# Tuning a minibinder against an ABM domain-containing protein

The target is an ABM domain-containing protein.

Target sequence: MAFYSWIFNRLLYSWSIMMEIRIVASVQAKPEFINDVAAAVRQVVAPSRQEAGNLQYELHEELNKTGSFVFFERWKSQEAINEHEQTAHFRALVAQLEGKIDGMDIKLLQTIA

Starting binder sequence: EIIVDSLDDMMDMVKRLIRDTFIENGLSPEFMITRLKGKDLDAETGRVRVIADVQNPDVPNSRFVFLFRLRSRLRRQ

Backbone model:
């Protein structure tokens, strides 16, 4: 296990070292939970910006689509994203969204122009 | 269908199943999820569909589809 985990981390490190990773994440609240979801997604922003690996963390509402929230994020590496997913504030967001959203869509991106 | 206790547990399970699938097919266990889509299929029964697009050193374009059921929704009696 330790040797396997070491190799796994080495290979992921090789992939992530070459560039920052950008994320576009969207969440669609169920109509009856729009206010709950809005509060939950707003609360995650400040703690996420305080993470050492975070370069940008912005929350948006989609124009003309009620209850649609969109995050624009920049992270130093895949490791930084993995650490973000383990934080108390991220896990609290996940717990707060449970049962209150119609769906979510998370894209990891690299800039090519 | 895969039964999980929470969305948090669901995410951990997705990563584990992807890794195990690569290992079982003789491929590198390393991967990156490049897109993750989740959809609430039925709030009453807790059914959720997850689609993950994955990069692996040996297979650059893999798509995994999972059907989950949240156990918390099953206890409505």
């Amino acid at each position: 296990m330790a040797f396997y985990s070491w190799i796994f981390n080495r290979l992921l490190y090789s992939w992530s070292i070459m560039m920052e990773i950008r994320i576009v994440a969207s969440v669609q609240a169920k109509p009856e939970f729009i206010n709950d979801v809005a509060a939950a997604v707003r609360q995650v922003v400040a703690p996420s910006r305080q993470e050492a690996g975070n370069l940008q963390y912005e929350l948006h509402e989609e124009l003309n689509k009620t209850g649609s929230f969109v995050f624009f994020e920049r992270w130093k590496s895949q490791e930084a994203i993995n650490e973000h997913e383990q934080t108390a504030h991220f896990r609290a967001l996940v717990a707060q969204l449970e049962g209150k959203i119609d769906g979510m869509d998370i894209k990891l991106l690299q800039t090519i122009a | 269908e895969i039964i999980v206790d929470s969305l948090d547990d669901m995410m951990d399970m997705v990563k584990r199943l992807i890794r195990d699938t690569f290992i079982e097919n003789g491929l590198s266990p390393e991967f990156m999820i490049t897109r993750l889509k989740g959809k609430d299929l039925d709030a009453e029964t807790g059914r959720v569909r997850v689609i993950a697009d994955v990069q692996n050193p040996d297979v650059p374009n893999s798509r995994f589809v999972f059907l989950f059921r949240l156990r918390s929704r099953l206890r409505r009696q």

Every structure and outcome here reflects how a prediction model sees the interface, and none comes from a lab measurement.

## The periphery and the paired strand

The first variant is Leu70Thr, in the binder's fourth strand, where the leucine only grazes target Glu98. My read is that predicted affinity is probably no different from that of the incumbent, the best design so far, which for now is the starting binder. Threonine grazes the same glutamate, so this marginal contact seems indifferent to a smaller, more polar side chain. Leu70 stays.

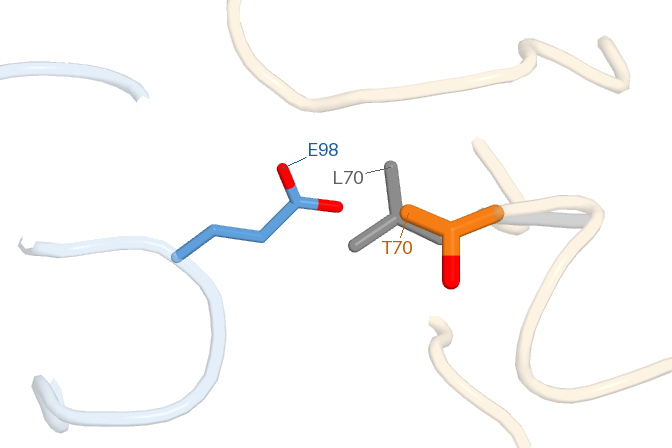
Leu70Thr beside target Glu98, with the old side chain in gray, the new one in orange and target residues in blue. Dashes in these pictures mark polar contacts in a single prediction; a bond that most other predictions lack is treated as absent in the text.

Asp40Glu lengthens an acidic side chain in the binder's second strand. The aspartate forms a salt bridge with target Lys30 and rests against target Asp102, to which it is also hydrogen bonded backbone to backbone. The mutation appears beneficial to predicted binding, and this variant becomes the incumbent. Glutamate keeps the bridge and the backbone bond as the pose shifts, although it lies near the negative charge of Asp102. Its extra methylene may let it meet the lysine more comfortably.

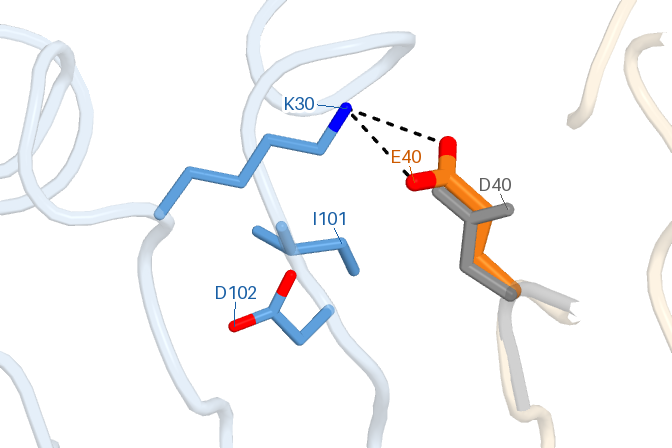
Asp40Glu with target Lys30, Ile101 and Asp102, the old binder overlaid on the new pose.

Leu27Phe puts an aromatic ring in a binder loop, where the leucine leans on target Trp6. The predicted consequence for complex formation is negligible, and the mutation is set aside. In a shifted pose, phenylalanine finds no steady partner, while binder Pro57 settles against target Arg10 and Tyr13. The loss and the gain may cancel.

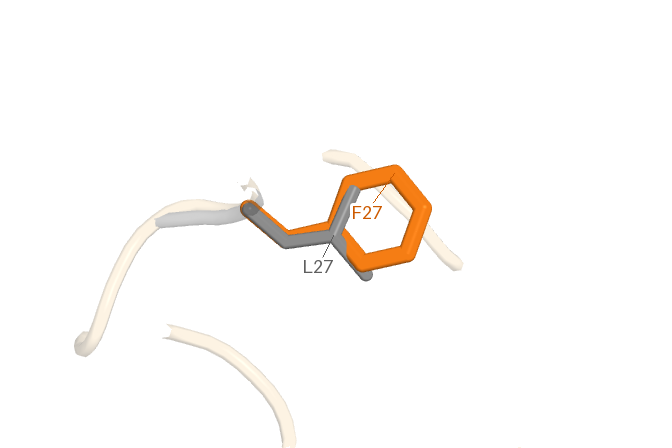
Leu27Phe, with the old binder overlaid on the new pose and no target residue near enough to draw.

## The first helix and the contacts near target Asn9 and Trp15

Leu7Arg+Gln55Ala changes two regions at once. Leu7, in the binder's first helix, lies against target Glu98 and makes a hydrogen bond to it involving the backbone, while Gln55, in the third strand, touches target Trp15. Carrying both mutations, the binder is expected to attach far less firmly, so the incumbent stands.

Arg7 contacts target Glu98 and Ile101 but lacks the hydrogen bond, Ala55 has no lasting contact, and binder Leu70 now rests on Glu98. A charge beside the nonpolar isoleucine could be costly, as could losing touch with the tryptophan, but the pair does not tell us which matters.

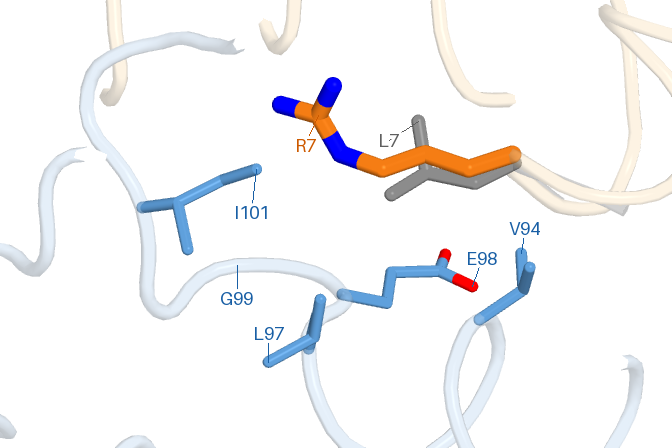
Leu7Arg among target Val94, Leu97, Glu98, Gly99 and Ile101.

Asn61Ile alters a binder loop residue whose backbone hydrogen bonds to that of target Asn9. This variant keeps its predicted affinity and is not carried forward. Isoleucine makes no consistent contact with the target, which suggests that the bond contributes little, as is often the case where water can take a partner's place.

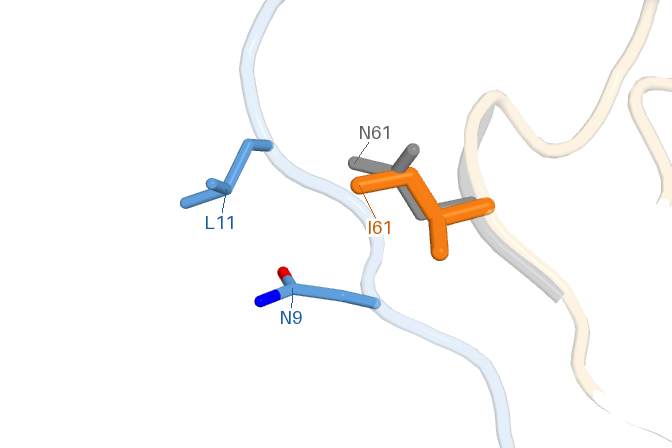
Asn61Ile near target Asn9 and Leu11.

## The second strand and the outlying loops

Gly38Ile adds a side chain in the binder's second strand, where glycine offers only a backbone hydrogen bond to the backbone of target Met104. I read the prediction as a probable gain in affinity, and Ile38 joins Glu40 in the incumbent.

Isoleucine preserves the bond and nestles against Met104, while the pose shifts and binder Leu36 gives up its own contact with that methionine. Two effects plausibly help: the new side chain covers nonpolar surface, and a beta-branched residue favors a strand much more than flexible glycine does.

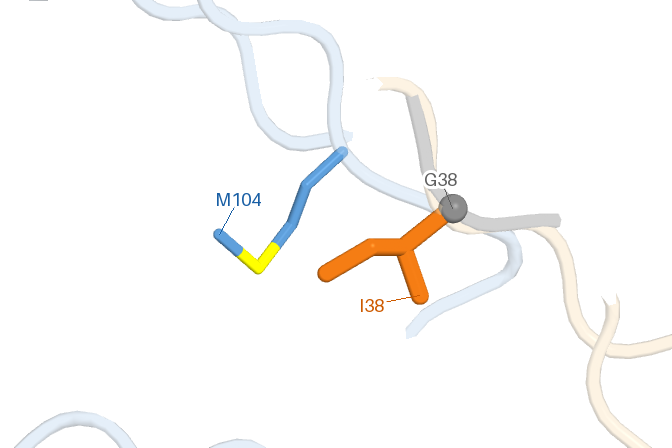
Gly38Ile beside target Met104.

Arg73Val removes a positive charge from a binder loop that just brushes target Glu98. In the model it appears inconsequential for binding, so Arg73 remains. The pose moves, and valine brushes the same residue. Despite their opposite charges, the arginine and glutamate probably gain little from each other.

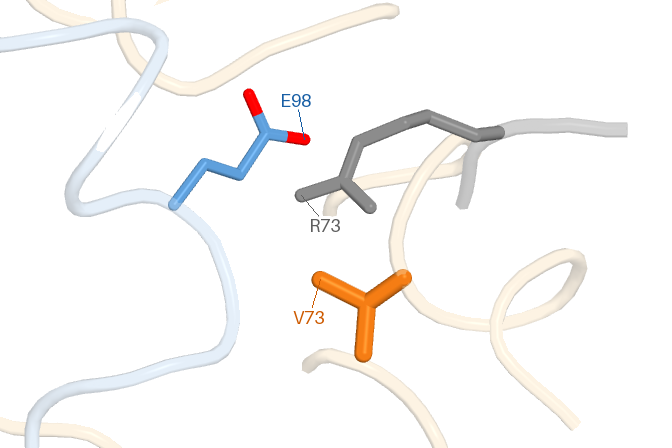
Arg73Val near target Glu98, the old binder superimposed on the new pose.

Back on the binder's second strand, Lys37Tyr replaces a lysine that lies against target Asp105. The computed effect on complex formation is about nil, and the incumbent holds. Tyrosine lies against Asp105 too, so a positive charge seems unnecessary here. Binder Met11 also picks up contacts with target Phe90 and Val94, with no evident net benefit.

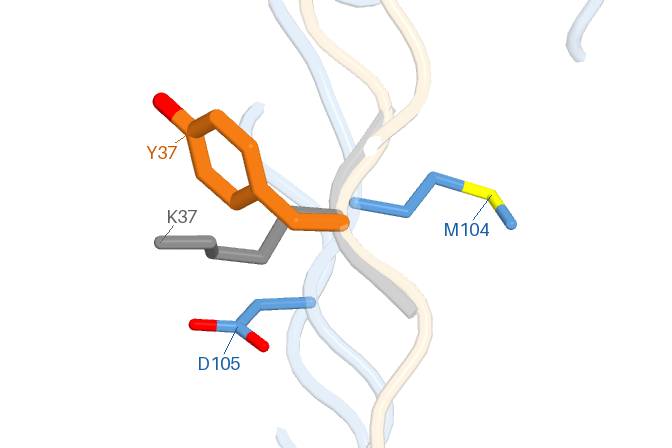
Lys37Tyr with target Met104 and Asp105.

Arg35Glu+Lys37Met replaces that same lysine and reverses a nearby charge. Binder Arg35 forms a salt bridge with target Asp105 while lying against the like-charged target Lys107. With this pair, the binder is predicted to hold on about as firmly, and neither mutation is kept.

After a shift in pose, Glu35 touches both target residues, now sharing the charge of Asp105, and Met37 only skims target Met104 and Asp105. Because the target presents an acid and a base side by side, either charge at binder position 35 may meet a mix of attraction and repulsion.

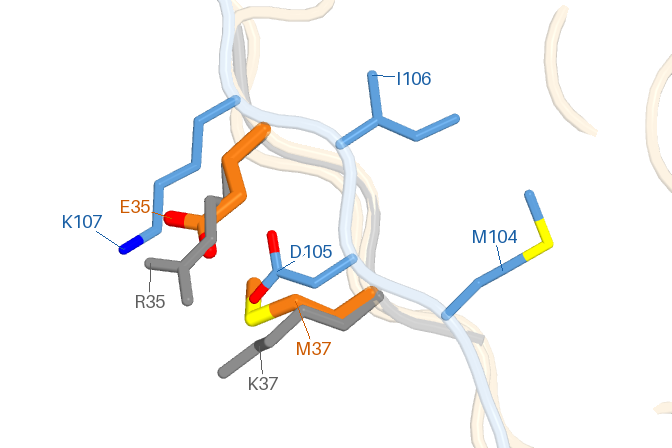
Arg35Glu+Lys37Met opposite target Met104, Asp105, Ile106 and Lys107.

Leu36Met changes the binder residue between those two, which pairs its backbone with target Ile106 and also presses against it. The variant retains its modelled affinity, and Leu36 stays. Methionine keeps the backbone bond but not the packing, and in the adjusted pose binder Leu70 meets target Glu98. The backbone pairing may matter more here than the exact nonpolar shape.

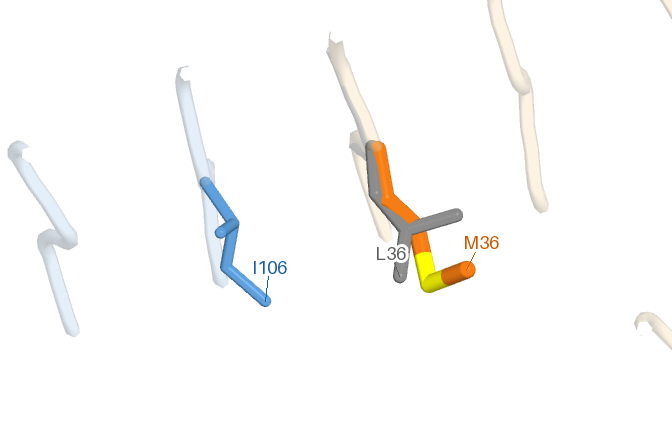
Leu36Met beside target Ile106.

Val59Tyr enlarges a binder loop residue that has no steady partner on the target. My reading is that predicted affinity probably does not change, which leaves the incumbent in place. Tyrosine finds no partner either, so its ring presumably adds nothing to the interface.

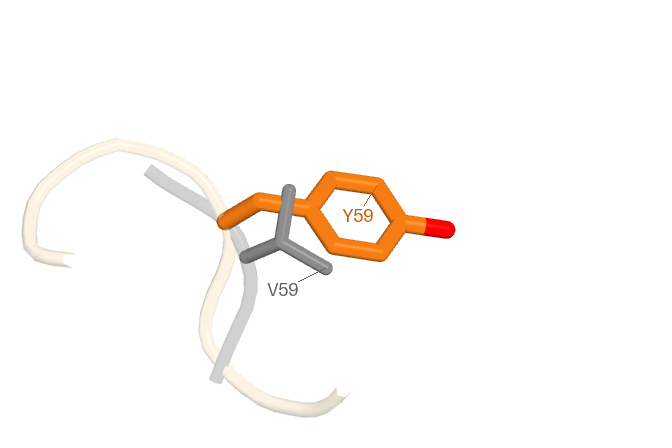
Val59Tyr, with no target residue close enough to show.

Lys37His returns to the binder lysine that rests on target Asp105. It appears to make no difference to predicted binding and is not adopted. Histidine keeps the contact and adds a hydrogen bond to Asp105. The pose shifts, bringing binder Met11 against target Phe90 and Val94 and binder Leu17 against target Tyr4. These added contacts do not explain the flat result, though it matches the other variants at position 37.

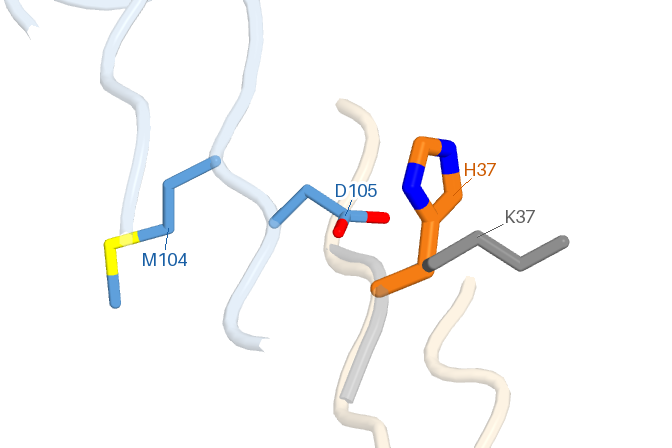
Lys37His with target Met104 and Asp105, the old binder overlaid on the new pose.

## Around target Glu98 and the ends of the paired strand

Leu7Met revisits the binder's first helix, where the incumbent's leucine touches target Val94 and Glu98 and has its backbone hydrogen bond with the latter. Carrying methionine, the binder is expected to attach with equal firmness, so Leu7 is retained. All those contacts survive, suggesting that another nonpolar side chain of similar size can do the same job.

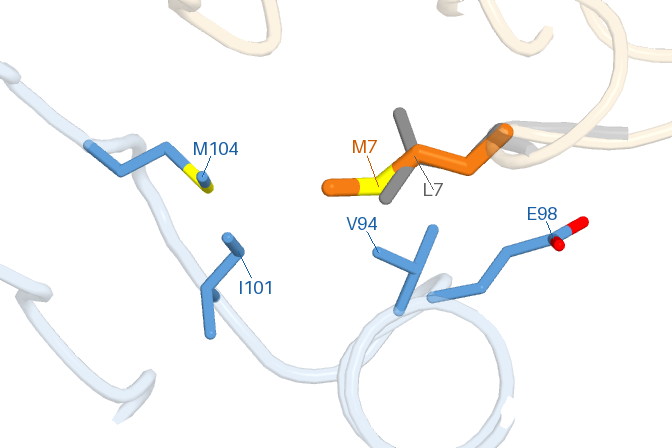
Leu7Met among target Val94, Glu98, Ile101 and Met104.

Glu40Tyr replaces the binder glutamate that bridges to target Lys30 and pairs with the backbone of target Asp102. This variant loses predicted affinity, and Glu40 stays. In a shifted pose, tyrosine holds the backbone bond and lies against target Ile101 and Asp102, but the salt bridge is gone. The added packing apparently cannot replace the charge pairing that both aspartate and glutamate provide.

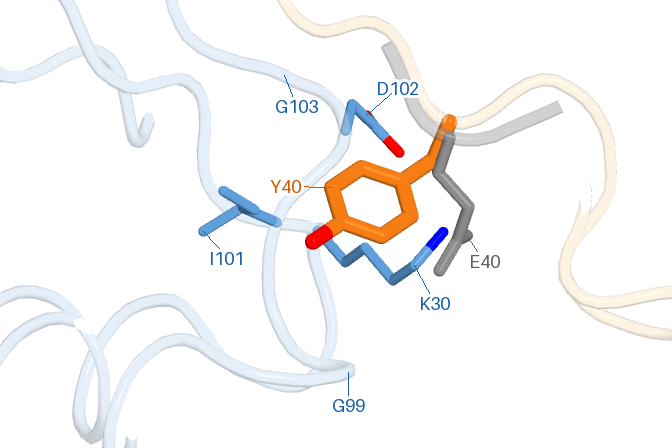
Glu40Tyr with target Lys30, Gly99, Ile101, Asp102 and Gly103.

Ile33Val+Arg73Asn shortens two binder side chains with only glancing contacts, Ile33 in the second strand with target Leu108 and Arg73 in its loop with target Glu98. I take the prediction to mean probably no real change in affinity, and both are left behind. The pose moves, with Val33 still grazing Leu108 and Asn73 out of steady contact. Neither position seems to bear much load.

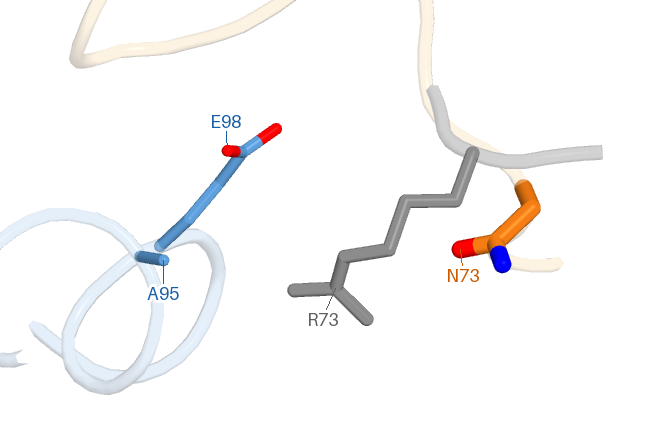
Arg73Asn near target Ala95 and Glu98.

## The target's helices and the interface rim

Val48Tyr+Pro57Glu alters the binder's third strand and the loop after it, at positions with no stable target contact in the incumbent. The pair appears beneficial to modelled binding, and both mutations enter the incumbent.

Tyr48 only brushes target Gly99. Glu57 forms a salt bridge with target Arg10, lies against that arginine and target Tyr13, and makes a backbone hydrogen bond with target Asn9. Elsewhere, binder Glu30 meets Tyr13, binder Phe31 gains a backbone hydrogen bond with it, and binder Met11 reaches target Val94. The contacts point to Glu57 as the likelier contributor, giving the arginine an acidic partner, but neither mutation is tested alone.

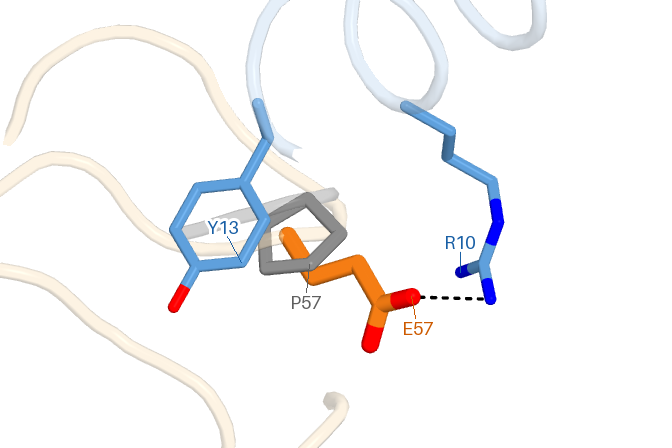
Pro57Glu with target Arg10 and Tyr13, the old binder superimposed on the new pose.

Lys15Tyr+Leu70His replaces a lysine in the binder's first helix that forms a salt bridge with target Glu85, along with the leucine that grazes target Glu98. The predicted consequence for complex formation is a large loss, and the pair is dropped.

Tyr15 hydrogen bonds to Glu85 and His70 to Glu98, but the salt bridge disappears, as do the recently gained contacts of binder Met11, Glu30 and Phe31. Threonine's tolerance at position 70 makes the lost lysine a reasonable suspect, although histidine could bring problems of its own.

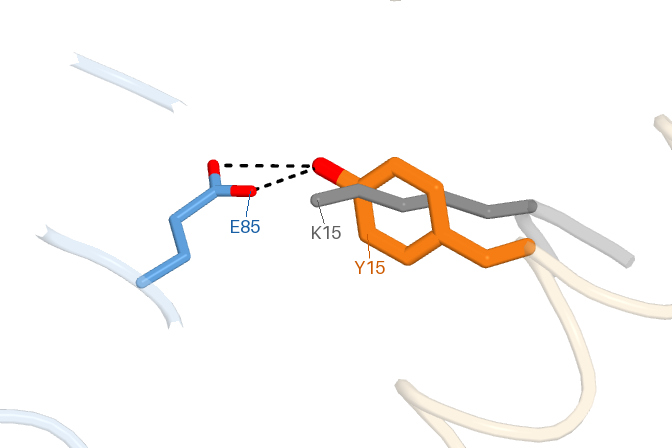
Lys15Tyr beside target Glu85.

Lys39Leu swaps charge for a nonpolar side chain in the binder's second strand, where the lysine lightly touches target Asp102 and Gly103. With leucine, the binder is predicted to attach about as firmly, and Lys39 stays. The same faint contacts remain, so the lysine probably draws little benefit from the nearby aspartate.

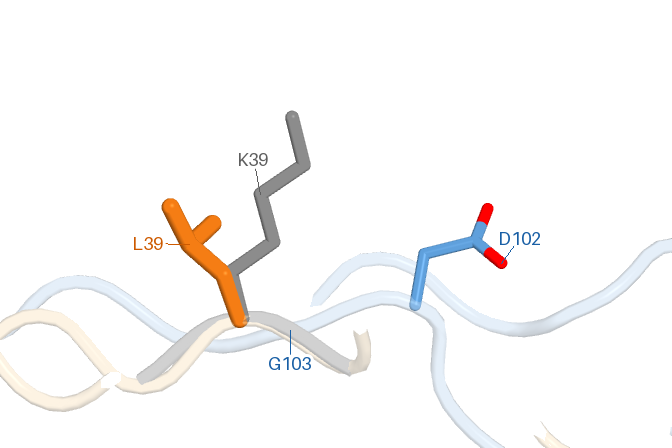
Lys39Leu near target Asp102 and Gly103.

Glu30Tyr changes the binder loop residue resting on target Tyr13. The variant keeps its computed affinity and does not displace the incumbent. The new tyrosine rests on Tyr13 as well, and an aromatic neighbor seems to offer that ring no more than glutamate does.

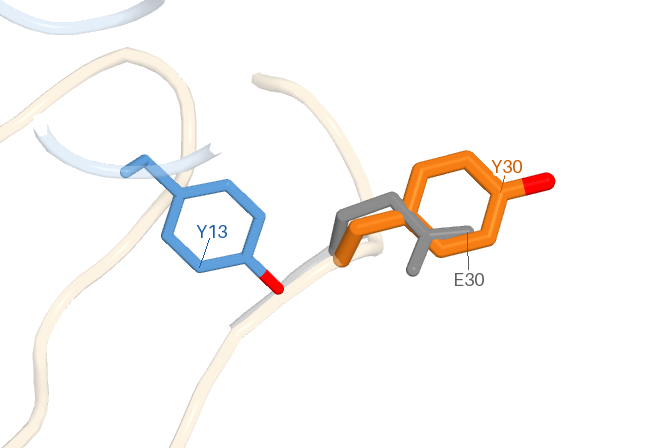
Glu30Tyr beside target Tyr13.

## The interface as a whole

The best design overall carries Gly38Ile+Asp40Glu+Val48Tyr+Pro57Glu. It is predicted to bind far better than the starting binder, and its interface is modelled with confidence.

Final binder sequence: EIIVDSLDDMMDMVKRLIRDTFIENGLSPEFMITRLKIKELDAETGRYRVIADVQNEDVPNSRFVFLFRLRSRLRRQ

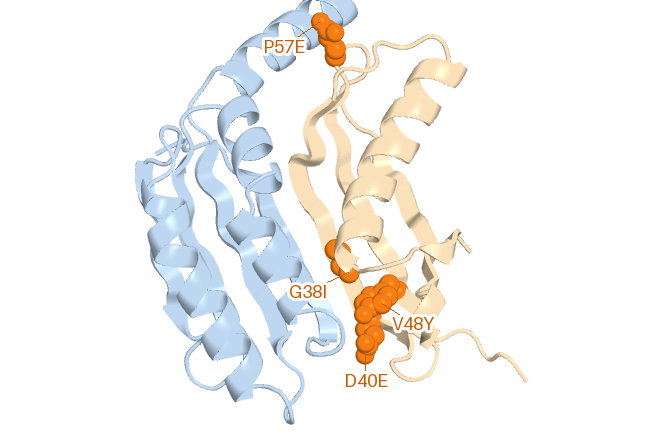
The whole final complex, with the target in pale blue, the binder in pale orange and side chains that differ from the start as orange spheres.

The predictions favor a binder whose second strand pairs with the target's, through backbone bonds from binder positions 34, 36, 38 and 40 to target Leu108, Ile106, Met104 and Asp102. Position 38 does better with a nonpolar, strand-forming isoleucine against Met104 than with glycine. Position 40 prefers an acid facing target Lys30, with glutamate ahead of aspartate.

Around that strand, the favored design has a nonpolar residue at binder position 7, either leucine or methionine. Binder Lys15 pairs with target Glu85, and binder Asp8 and Asp12, neither of them varied, pair with target Arg91. Binder Gln55 touches target Tyr13, and the acidic Glu57 and Asp58 engage target Arg10, though the evidence for Glu57 is shared with Tyr48.

The predictions argue against trading the acid at position 40 for an aromatic ring, and strongly against Leu7Arg+Gln55Ala and Lys15Tyr+Leu70His. The substitutions tried at binder positions 27, 30, 33, 35, 36, 37, 39, 59, 61 and 73 change little, even when they add contacts. What the predictions favor is an intact strand pairing, nonpolar cover for target Met104, and oppositely charged partners for target Lys30, Glu85 and Arg10.